# A minibinder on the nonpolar face of a putative CheW protein

The surface that this binder covers on a putative CheW protein from Cystobacterineae is largely nonpolar. It runs from a loop rich in proline and alanine, across strands bearing valine and leucine, to a helix that presents an arginine.

Target sequence: MPEPKEAQQPGTGAQPTAPEAWFFCLKLLGGRYAFEAPLVTEVVRLGPLTRLPAAPAFLPGVFTHRGEVLPVLDVAQLVGQGTVPLRPSTRAAIVHCGPWKVAVVSDAVEGLVSIPRRQLEPPPAESSGVAEFLSAVGRDRLGSVAILDLPRLVETARARAVPAGSALA

Starting binder, 72 residues: PSNLFFLSPDDPVFINLMRFIEALFDGDYEKFMEAILKLEELAKGIKDPDDKALLMKMVRLMKGKLSARLAQ

Predicted complex (target, then binder):
Amino acid sequence: MPEPKEAQQPGTGAQPTAPEAWFFCLKLLGGRYAFEAPLVTEVVRLGPLTRLPAAPAFLPGVFTHRGEVLPVLDVAQLVGQGTVPLRPSTRAAIVHCGPWKVAVVSDAVEGLVSIPRRQLEPPPAESSGVAEFLSAVGRDRLGSVAILDLPRLVETARARAVPAGSALA
Amino acid sequence: PSNLFFLSPDDPVFINLMRFIEALFDGDYEKFMEAILKLEELAKGIKDPDDKALLMKMVRLMKGKLSARLAQ
């Protein structure tokens, strides 16, 4: 019988010794932010967008990815930190958040980082602006990083983008 | 200036733009196509040429991509 402890499927040995979590790290107008790496399907170049009339500023448009039309979210605009300049070289993280699939853009993508789970702390209890969208605060070799609650961000984006269906109820 | 940014909530164009955006988030391509086809019909009746051009451009781009996907 093959060695079951090293050939097992879900465990595959991917986490043999590290009590660490992986994050996709990015910059929002000078601040370091991240979200859980498993939410990211891939990172692509953001080409020209199809703009949407009546859409809020945090939804600059849509683009097609692998046969799907996806909303593009400007996270900096959504959390009130300003506007990400969108250029052909802009990168977008394609993410899955529950039932939603969206493209998230930012100033710069720093890439994947691992943060020990012991270095993840609860977000500040009383804060304004972006703090209400944090799930944790972590630290790596480059300093502090704010962990975004991406499912809450996407839910908020949907709710703000389509107020007539829910706002009238 | 485009009137598409100042539509009344009762305006059929506004209603169908919101249905389009909702379907976009939800990945509901049947509702997406329904909204696009309705917007196409409404856009043909728009008198302001800048508003008409803007909406028709969006509709044409999305209609082509979604029609090919849904026709499979």
């Amino acid at each position: 019988m093959p060695e079951p402890k090293e050939a097992q499927q879900p465990g595959t040995g991917a986490q043999p010794t590290a009590p660490e979590a992986w994050f996709f790290c990015l910059k929002l107008l000078g601040g370091r932010y991240a979200f859980e790496a498993p939410l990211v399907t891939e990172v692509v170049r953001l080409g020209p967008l199809t703009r949407l009339p009546a859409a809020p500023a945090f939804l600059p448009g849509v683009f097609t990815h692998r046969g799907e039309v996806l909303p593009v979210l400007d996270v900096a605009q959504l959390v009130g930190q300003g506007t990400v300049p969108l250029r052909p070289s802009t990168r977008a993280a394609i993410v899955h958040c529950g039932p939603w699939k969206v493209a998230v853009v930012s100033d710069a993508v720093e890439g994947l980082v691992s943060i020990p789970r012991r270095q993840l702390e609860p977000p500040p209890a009383e804060s304004s602006g972006v703090a209400e969208f944090l799930s944790a605060v972590g630290r790596d070799r480059l300093g502090s990083v704010a962990i975004l609650d991406l499912p809450r961000l996407v839910e908020t984006a949907r709710a703000r983008a389509v107020p007539a269906g829910s706002a009238l109820a | 200036p485009s009137n598409l940014f100042f539509l009344s909530p009762d305006d059929p164009v506004f209603i169908n733009l919101m249905r389009f955006i909702e379907a976009l988030f939800d990945g509901d391509y049947e509702k997406f196509m329904e909204a696009i086809l309705k917007l196409e019909e409404l856009a043909k009746g728009i008198k302001d040429p800048d508003d008409k051009a803007l909406l028709m451009k969006m509709v044409r781009l999305m209609k082509g991509k979604l029609s090919a996907r849904l026709a499979q």

All structures and binding outcomes here are computed estimates, and none has been measured.

The binder's first helix lays L17, F20, I21, L24 and F25 across this surface, while its E22 and D26 form salt bridges with target R158. Its second helix touches target V69, and its third follows the target loop from T50 to P53. Each mutant is compared with the template, meaning the best design so far.

## F25H+F32V+L54D

This mutant is predicted to associate far less readily than the template. In the template, binder F25 sits among target P71, L73, V102, A157 and R158, binder F32 meets target V69, and binder L54 rests on target P53. The mutant cannot be placed reliably on the target. All three edits reduce nonpolar surface, a plausible cause, but their shares cannot be separated.

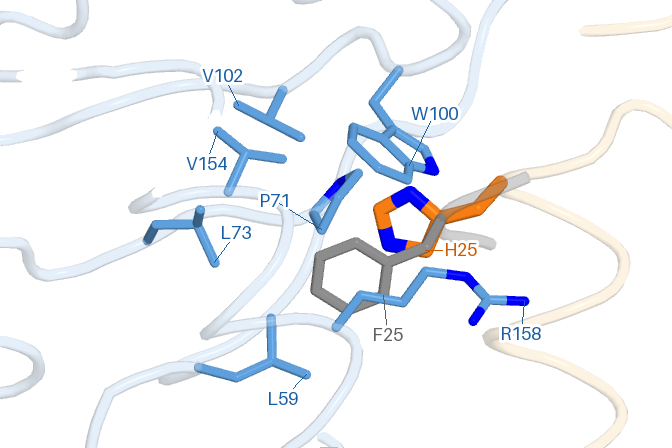
F25H laid onto the template's pose, with the old side chain gray, the new one orange, and target residues including P71, L73, V102 and R158 blue. Each close-up shows one of several predicted models, with close polar atoms joined by dashes; the text follows the consensus of the predictions, so the two can differ.

## F25I

Predicted affinity after F25I is greatly reduced, and no dependable binding arrangement emerges. Isoleucine keeps this first-helix position hydrophobic, so hydrophobicity alone seems insufficient. The pocket between the target's strands and helix probably needs the reach and flat shape of a phenyl ring.

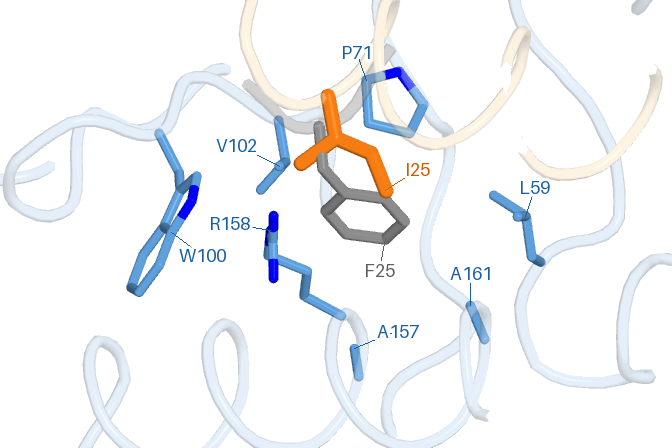
F25I superimposed on the template's pose, near target P71, V102, A157 and R158.

## F6Y

Introduce F6Y and the result is no appreciable shift in modelled binding, so the template stays. Neither ring makes lasting contact with the target from the binder's opening loop, which may explain the indifference. Elsewhere, binder R69 loses its hydrogen bond to the backbone of target G67 at no evident cost.

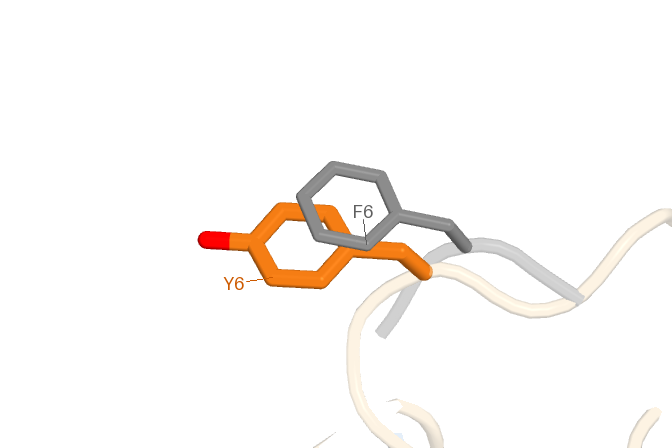
F6Y, with no target residue close enough to be drawn.

## M18V

Against the template, M18V is predicted to make a much poorer binder. Binder M18, in the first helix, only grazes target A54, A161, V162 and P163, and the mutant's placement is uncertain. Such light contacts do not explain the size of the loss. Valine branches at its beta carbon and suits helices less well than methionine, so the binder's own structure may suffer.

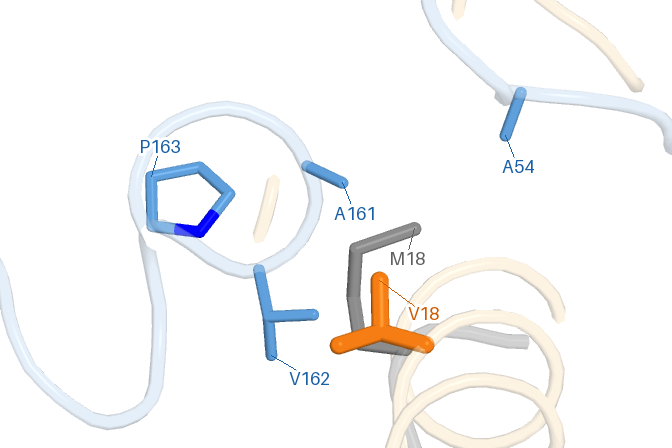
M18V overlaid on the template's pose, beside target A54, A161, V162 and P163.

## L17I

The computed interface of L17I is likely about as good as that of the template, which is retained. Binder L17 rests against target P53, and isoleucine keeps that contact while adding target A54. The hydrogen bond from binder R69 to target G67 disappears. This part of the target loop appears to accept either aliphatic shape.

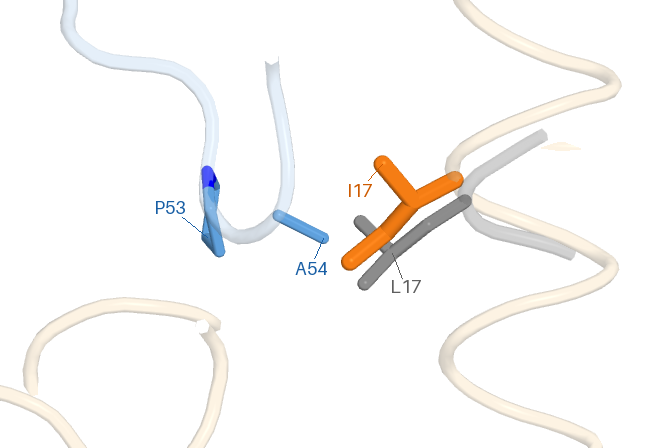
L17I beside target P53 and A54.

## L4Y+I21L+L24Y

In prediction, this mutant looks like a long step backward. Beforehand, binder L4 touches target P53, binder I21 lies between target A55 and V162, and binder L24 covers target V62, V69, L70 and P71. Afterward, there is no trustworthy placement. Tyrosine may be too large and polar for the strand surface under binder position 24, though either accompanying edit could contribute.

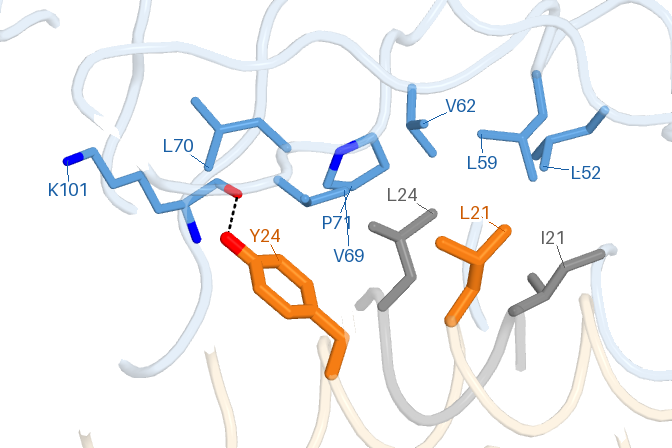
I21L and L24Y among target residues including L52, L59, V62, V69 and P71.

## F20I+I21M+F25Q

This mutant is expected to associate with the target much less readily than the template does. It alters the first helix where binder F20 meets target L52, binder I21 meets target A55 and V162, and binder F25 fills the pocket. The new contacts cannot be established. Given F25I, losing the pocket's ring could be enough, but no edit is isolated here.

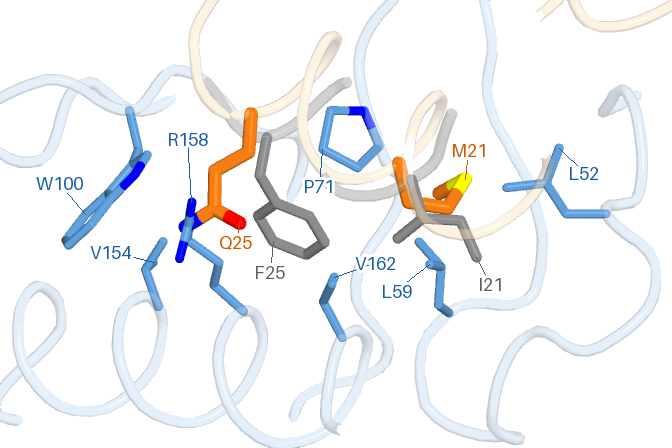
F25Q and I21M laid onto the template's pose, near target L52, P71, R158 and V162.

## F20L+I21V

Computed affinity after F20L+I21V is essentially unchanged, and the pair is not carried forward. Binder L20 only brushes target L52, where phenylalanine sat closely, while binder V21 meets target L59 in place of A55 and V162. Binder M62 also loses contact with target V69. Modestly smaller nonpolar side chains seem tolerable here, at least together.

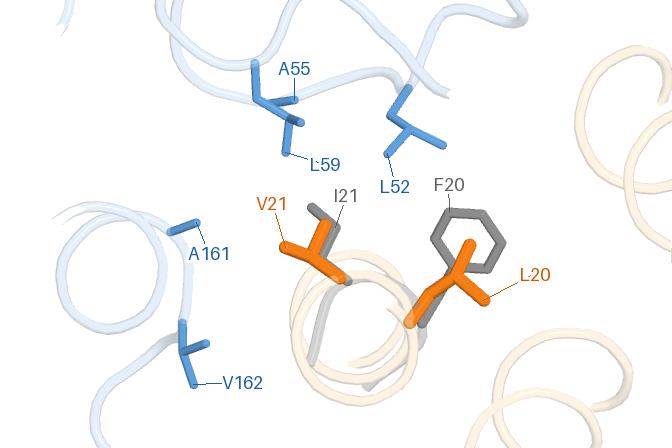
I21V and F20L with target L52, A55, L59, A161 and V162.

## F25S+L55Y+M58E

Introducing F25S+L55Y+M58E brings a steep decline in predicted binding, with no well-defined complex. Serine is too small to fill the pocket occupied by binder F25. In the binder's third helix, glutamate puts a charge where M58 covered target L52, and tyrosine replaces a leucine that skimmed target P53. The first two changes are plausible liabilities, although neither is tested alone.

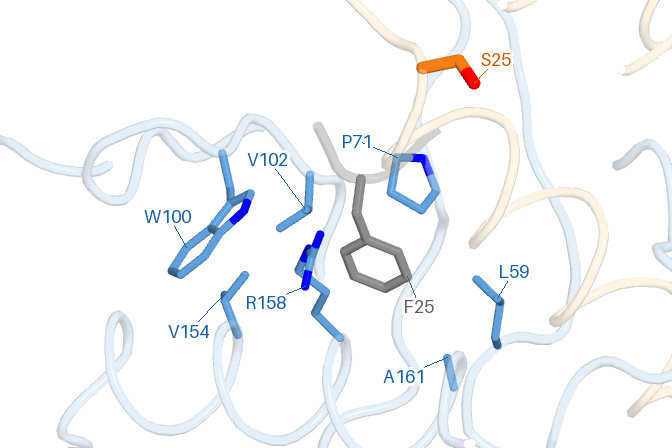
F25S superimposed on the template's pose, facing target P71, W100, V102 and R158.

## M58D

Relative to the template, M58D is predicted to leave a poorer binder. Binder M58 lays a flexible nonpolar chain against target L52, whereas the aspartate mutant has no reliable docking position. A short carboxylate probably pays to shed water beside leucine and receives no polar partner in return.

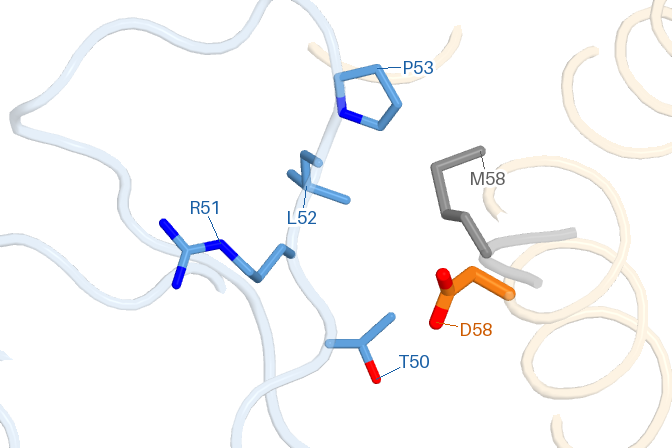
M58D overlaid on the template's pose, along target T50, R51, L52 and P53.

## F25Y

The modelled interface of F25Y is likely far worse than the template's. The ring at binder position 25 remains and gains only a hydroxyl, yet the mutant finds no convincing seat on the target. The pocket beside target L73 and V102 apparently lacks the room or the hydrogen-bond partner for that group. Together with F25I, this suggests a close match to phenylalanine.

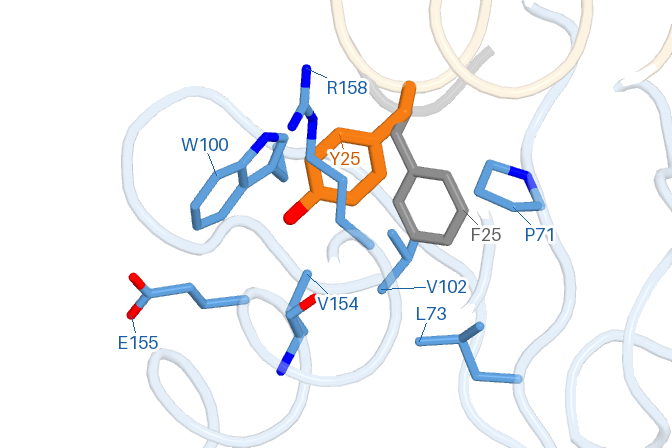
F25Y laid onto the template's pose, among target P71, L73, V102, V154 and R158.

## F5Q+F20L

The F5Q+F20L mutant looks like an improvement in predicted binding, and it becomes the template. In the binder's opening loop, F5 lightly touches target P53 and A54, while Q5 grazes only A54. Binder L20 has less contact with target L52 than F20 did, and binder F25 loses its packing against target P71. These diminished contacts do not explain the gain. Glutamine may suit a position with so little to cover, but the credit belongs to the pair.

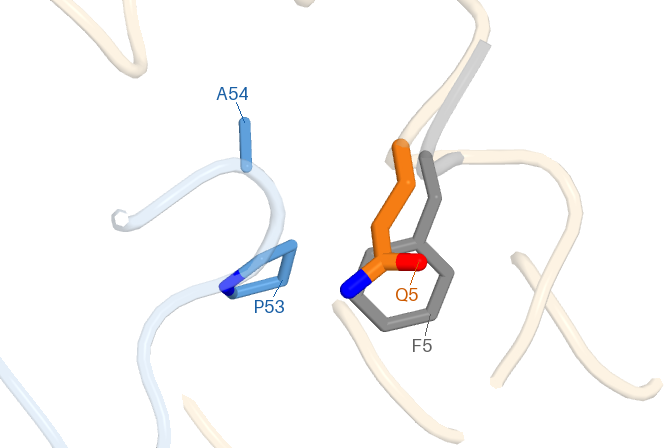
F5Q beside target P53 and A54.

## Q5V+R69L

This mutant is predicted to associate less readily than the new template. There, binder R69 in the third helix lies against target G67 and forms a salt bridge with target E68. Leucine loses the bridge and scarcely reaches G67, while binder V5 gives up the light touch on target A54. The missing charge pair is the likelier cause, though the edits are not separated.

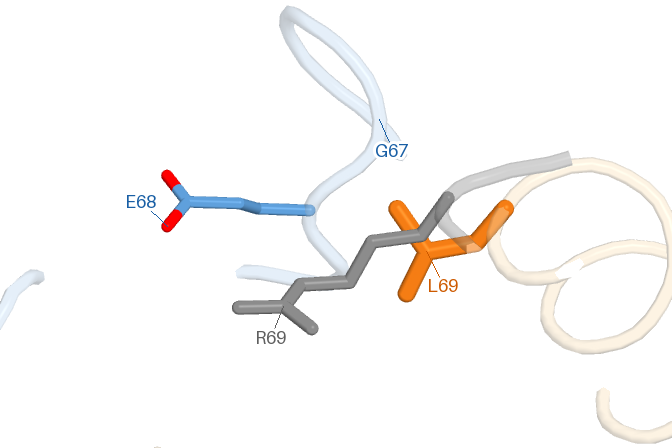
R69L beside target G67 and E68.

## L61E

Predicted affinity after L61E is improved, and the edit joins the template. Binder L61, in the third helix, simply leans on target T50. Glutamate keeps that packing and adds a hydrogen bond, plausibly a better match for a residue with both polar and nonpolar parts. The gain comes despite the loss of a hydrogen bond that the previous template makes between binder D26 and target W100.

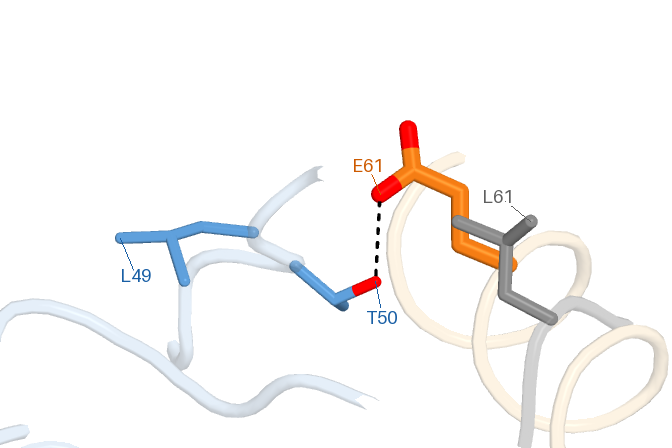
L61E beside target L49 and T50.

## L24I

Introduce L24I and modelled binding improves, so this edit is also kept. Binder L24 contacts target V62, V69, L70 and P71, of which isoleucine retains V62 and P71. Meanwhile, binder D26 regains its hydrogen bond to target W100, and binder F32 settles against target V69. The different branching may let neighboring side chains fit better.

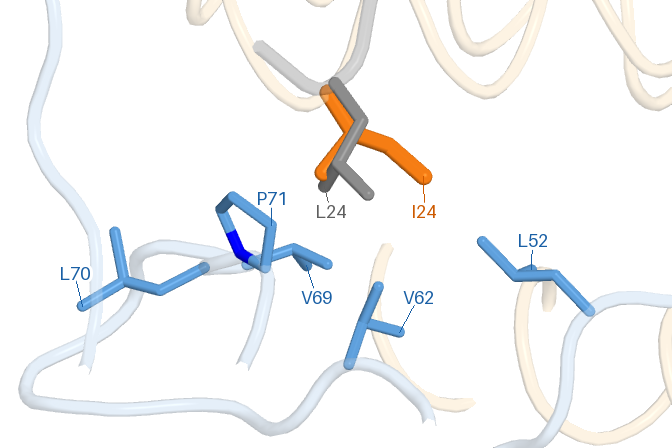
L24I among target L52, V62, V69, L70 and P71.

## L17Y

Against the template, L17Y is predicted to give a poorer binder. Where binder L17 contacts target P53, tyrosine packs against target L52 and P53 and hydrogen-bonds to their backbone. However, binder I21 trades target A55 and L59 for A161, and binder M62 loses target L52. The larger ring seems to buy its hydrogen bonds at the expense of nearby packing.

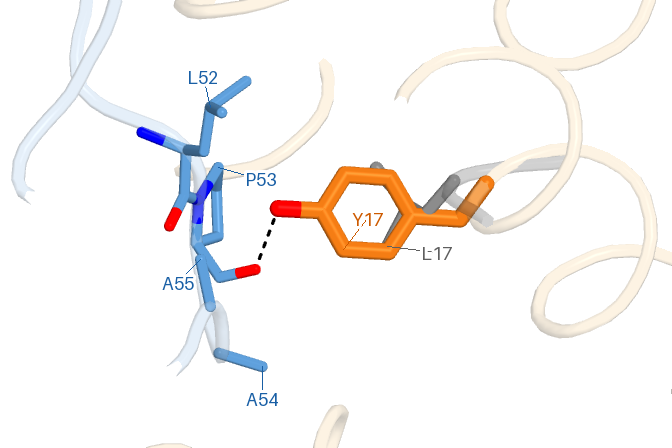
L17Y along target L52, P53, A54 and A55.

## L17I on the current template

The computed interface of L17I is likely on a par with the template's, and leucine stays. Either side chain rests on target P53. Additional contacts appear, from binder F14, I21 and I24 to target A54, L52 and V69 respectively, showing that more contact need not bring a better prediction.

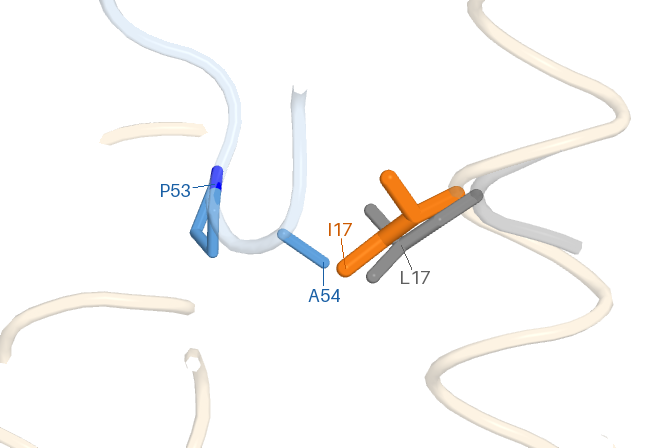
L17I next to target P53 and A54.

## F14Y+F32M+L54E

This mutant looks like a step forward in predicted binding and becomes the template. Binder F14 has no persistent target contact, whereas Y14 just reaches target P163 and S166. Binder M32 maintains the contact with target V69, and binder E54 that with target P53, while binder M62 loses target L52. These small changes do not clearly explain the gain, and no single edit can claim it.

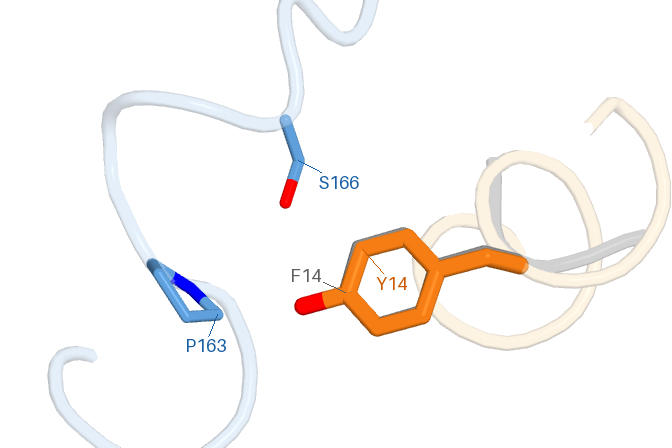
F14Y near target P163 and S166.

## The resulting design

The best design overall carries F5Q+F14Y+F20L+L24I+F32M+L54E+L61E. It is predicted to bind far better than the starting design, and its interface is modelled with confidence.

Final sequence: PSNLQFLSPDDPVYINLMRLIEAIFDGDYEKMMEAILKLEELAKGIKDPDDKAELMKMVREMKGKLSARLAQ

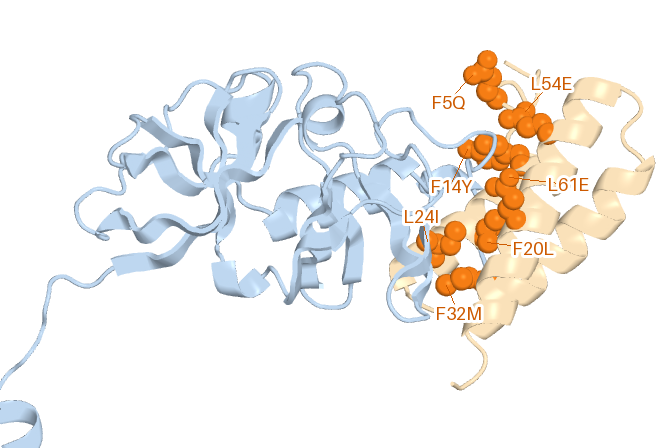
The whole final complex, with the target pale blue, the binder pale orange, and side chains that differ from the start as orange spheres.

## What this target wants from a binder

Above all, the predictions favor phenylalanine at binder position 25, seated among target P71, L73, V102, A157 and R158. Isoleucine and tyrosine each fare far worse alone, as does every combination with a polar replacement. Alongside it, binder E22 and D26 pair with target R158, although no mutant tests them.

The first helix otherwise does best with moderately sized nonpolar side chains facing the target. At binder position 24, isoleucine is favored over leucine. Position 17 accepts either but disfavors tyrosine, and positions 20 and 21 tolerate modest trimming. Binder M18, which packs against target V162 and S166 in the final design, is strongly preferred to valine.

On the third helix, the predictions favor methionine at binder position 58 over target L52, glutamate at 61 beside target T50, and probably arginine at 69. Glutamate at binder position 54 is accepted in combination with methionine at 32 and tyrosine at 14. Charge therefore depends on its setting: an acid improves predicted binding beside the target's threonine and weakens it against the target's leucine. The changes to avoid are any of the tested replacements for binder F25, a carboxylate on target L52, and added bulk that displaces neighboring contacts.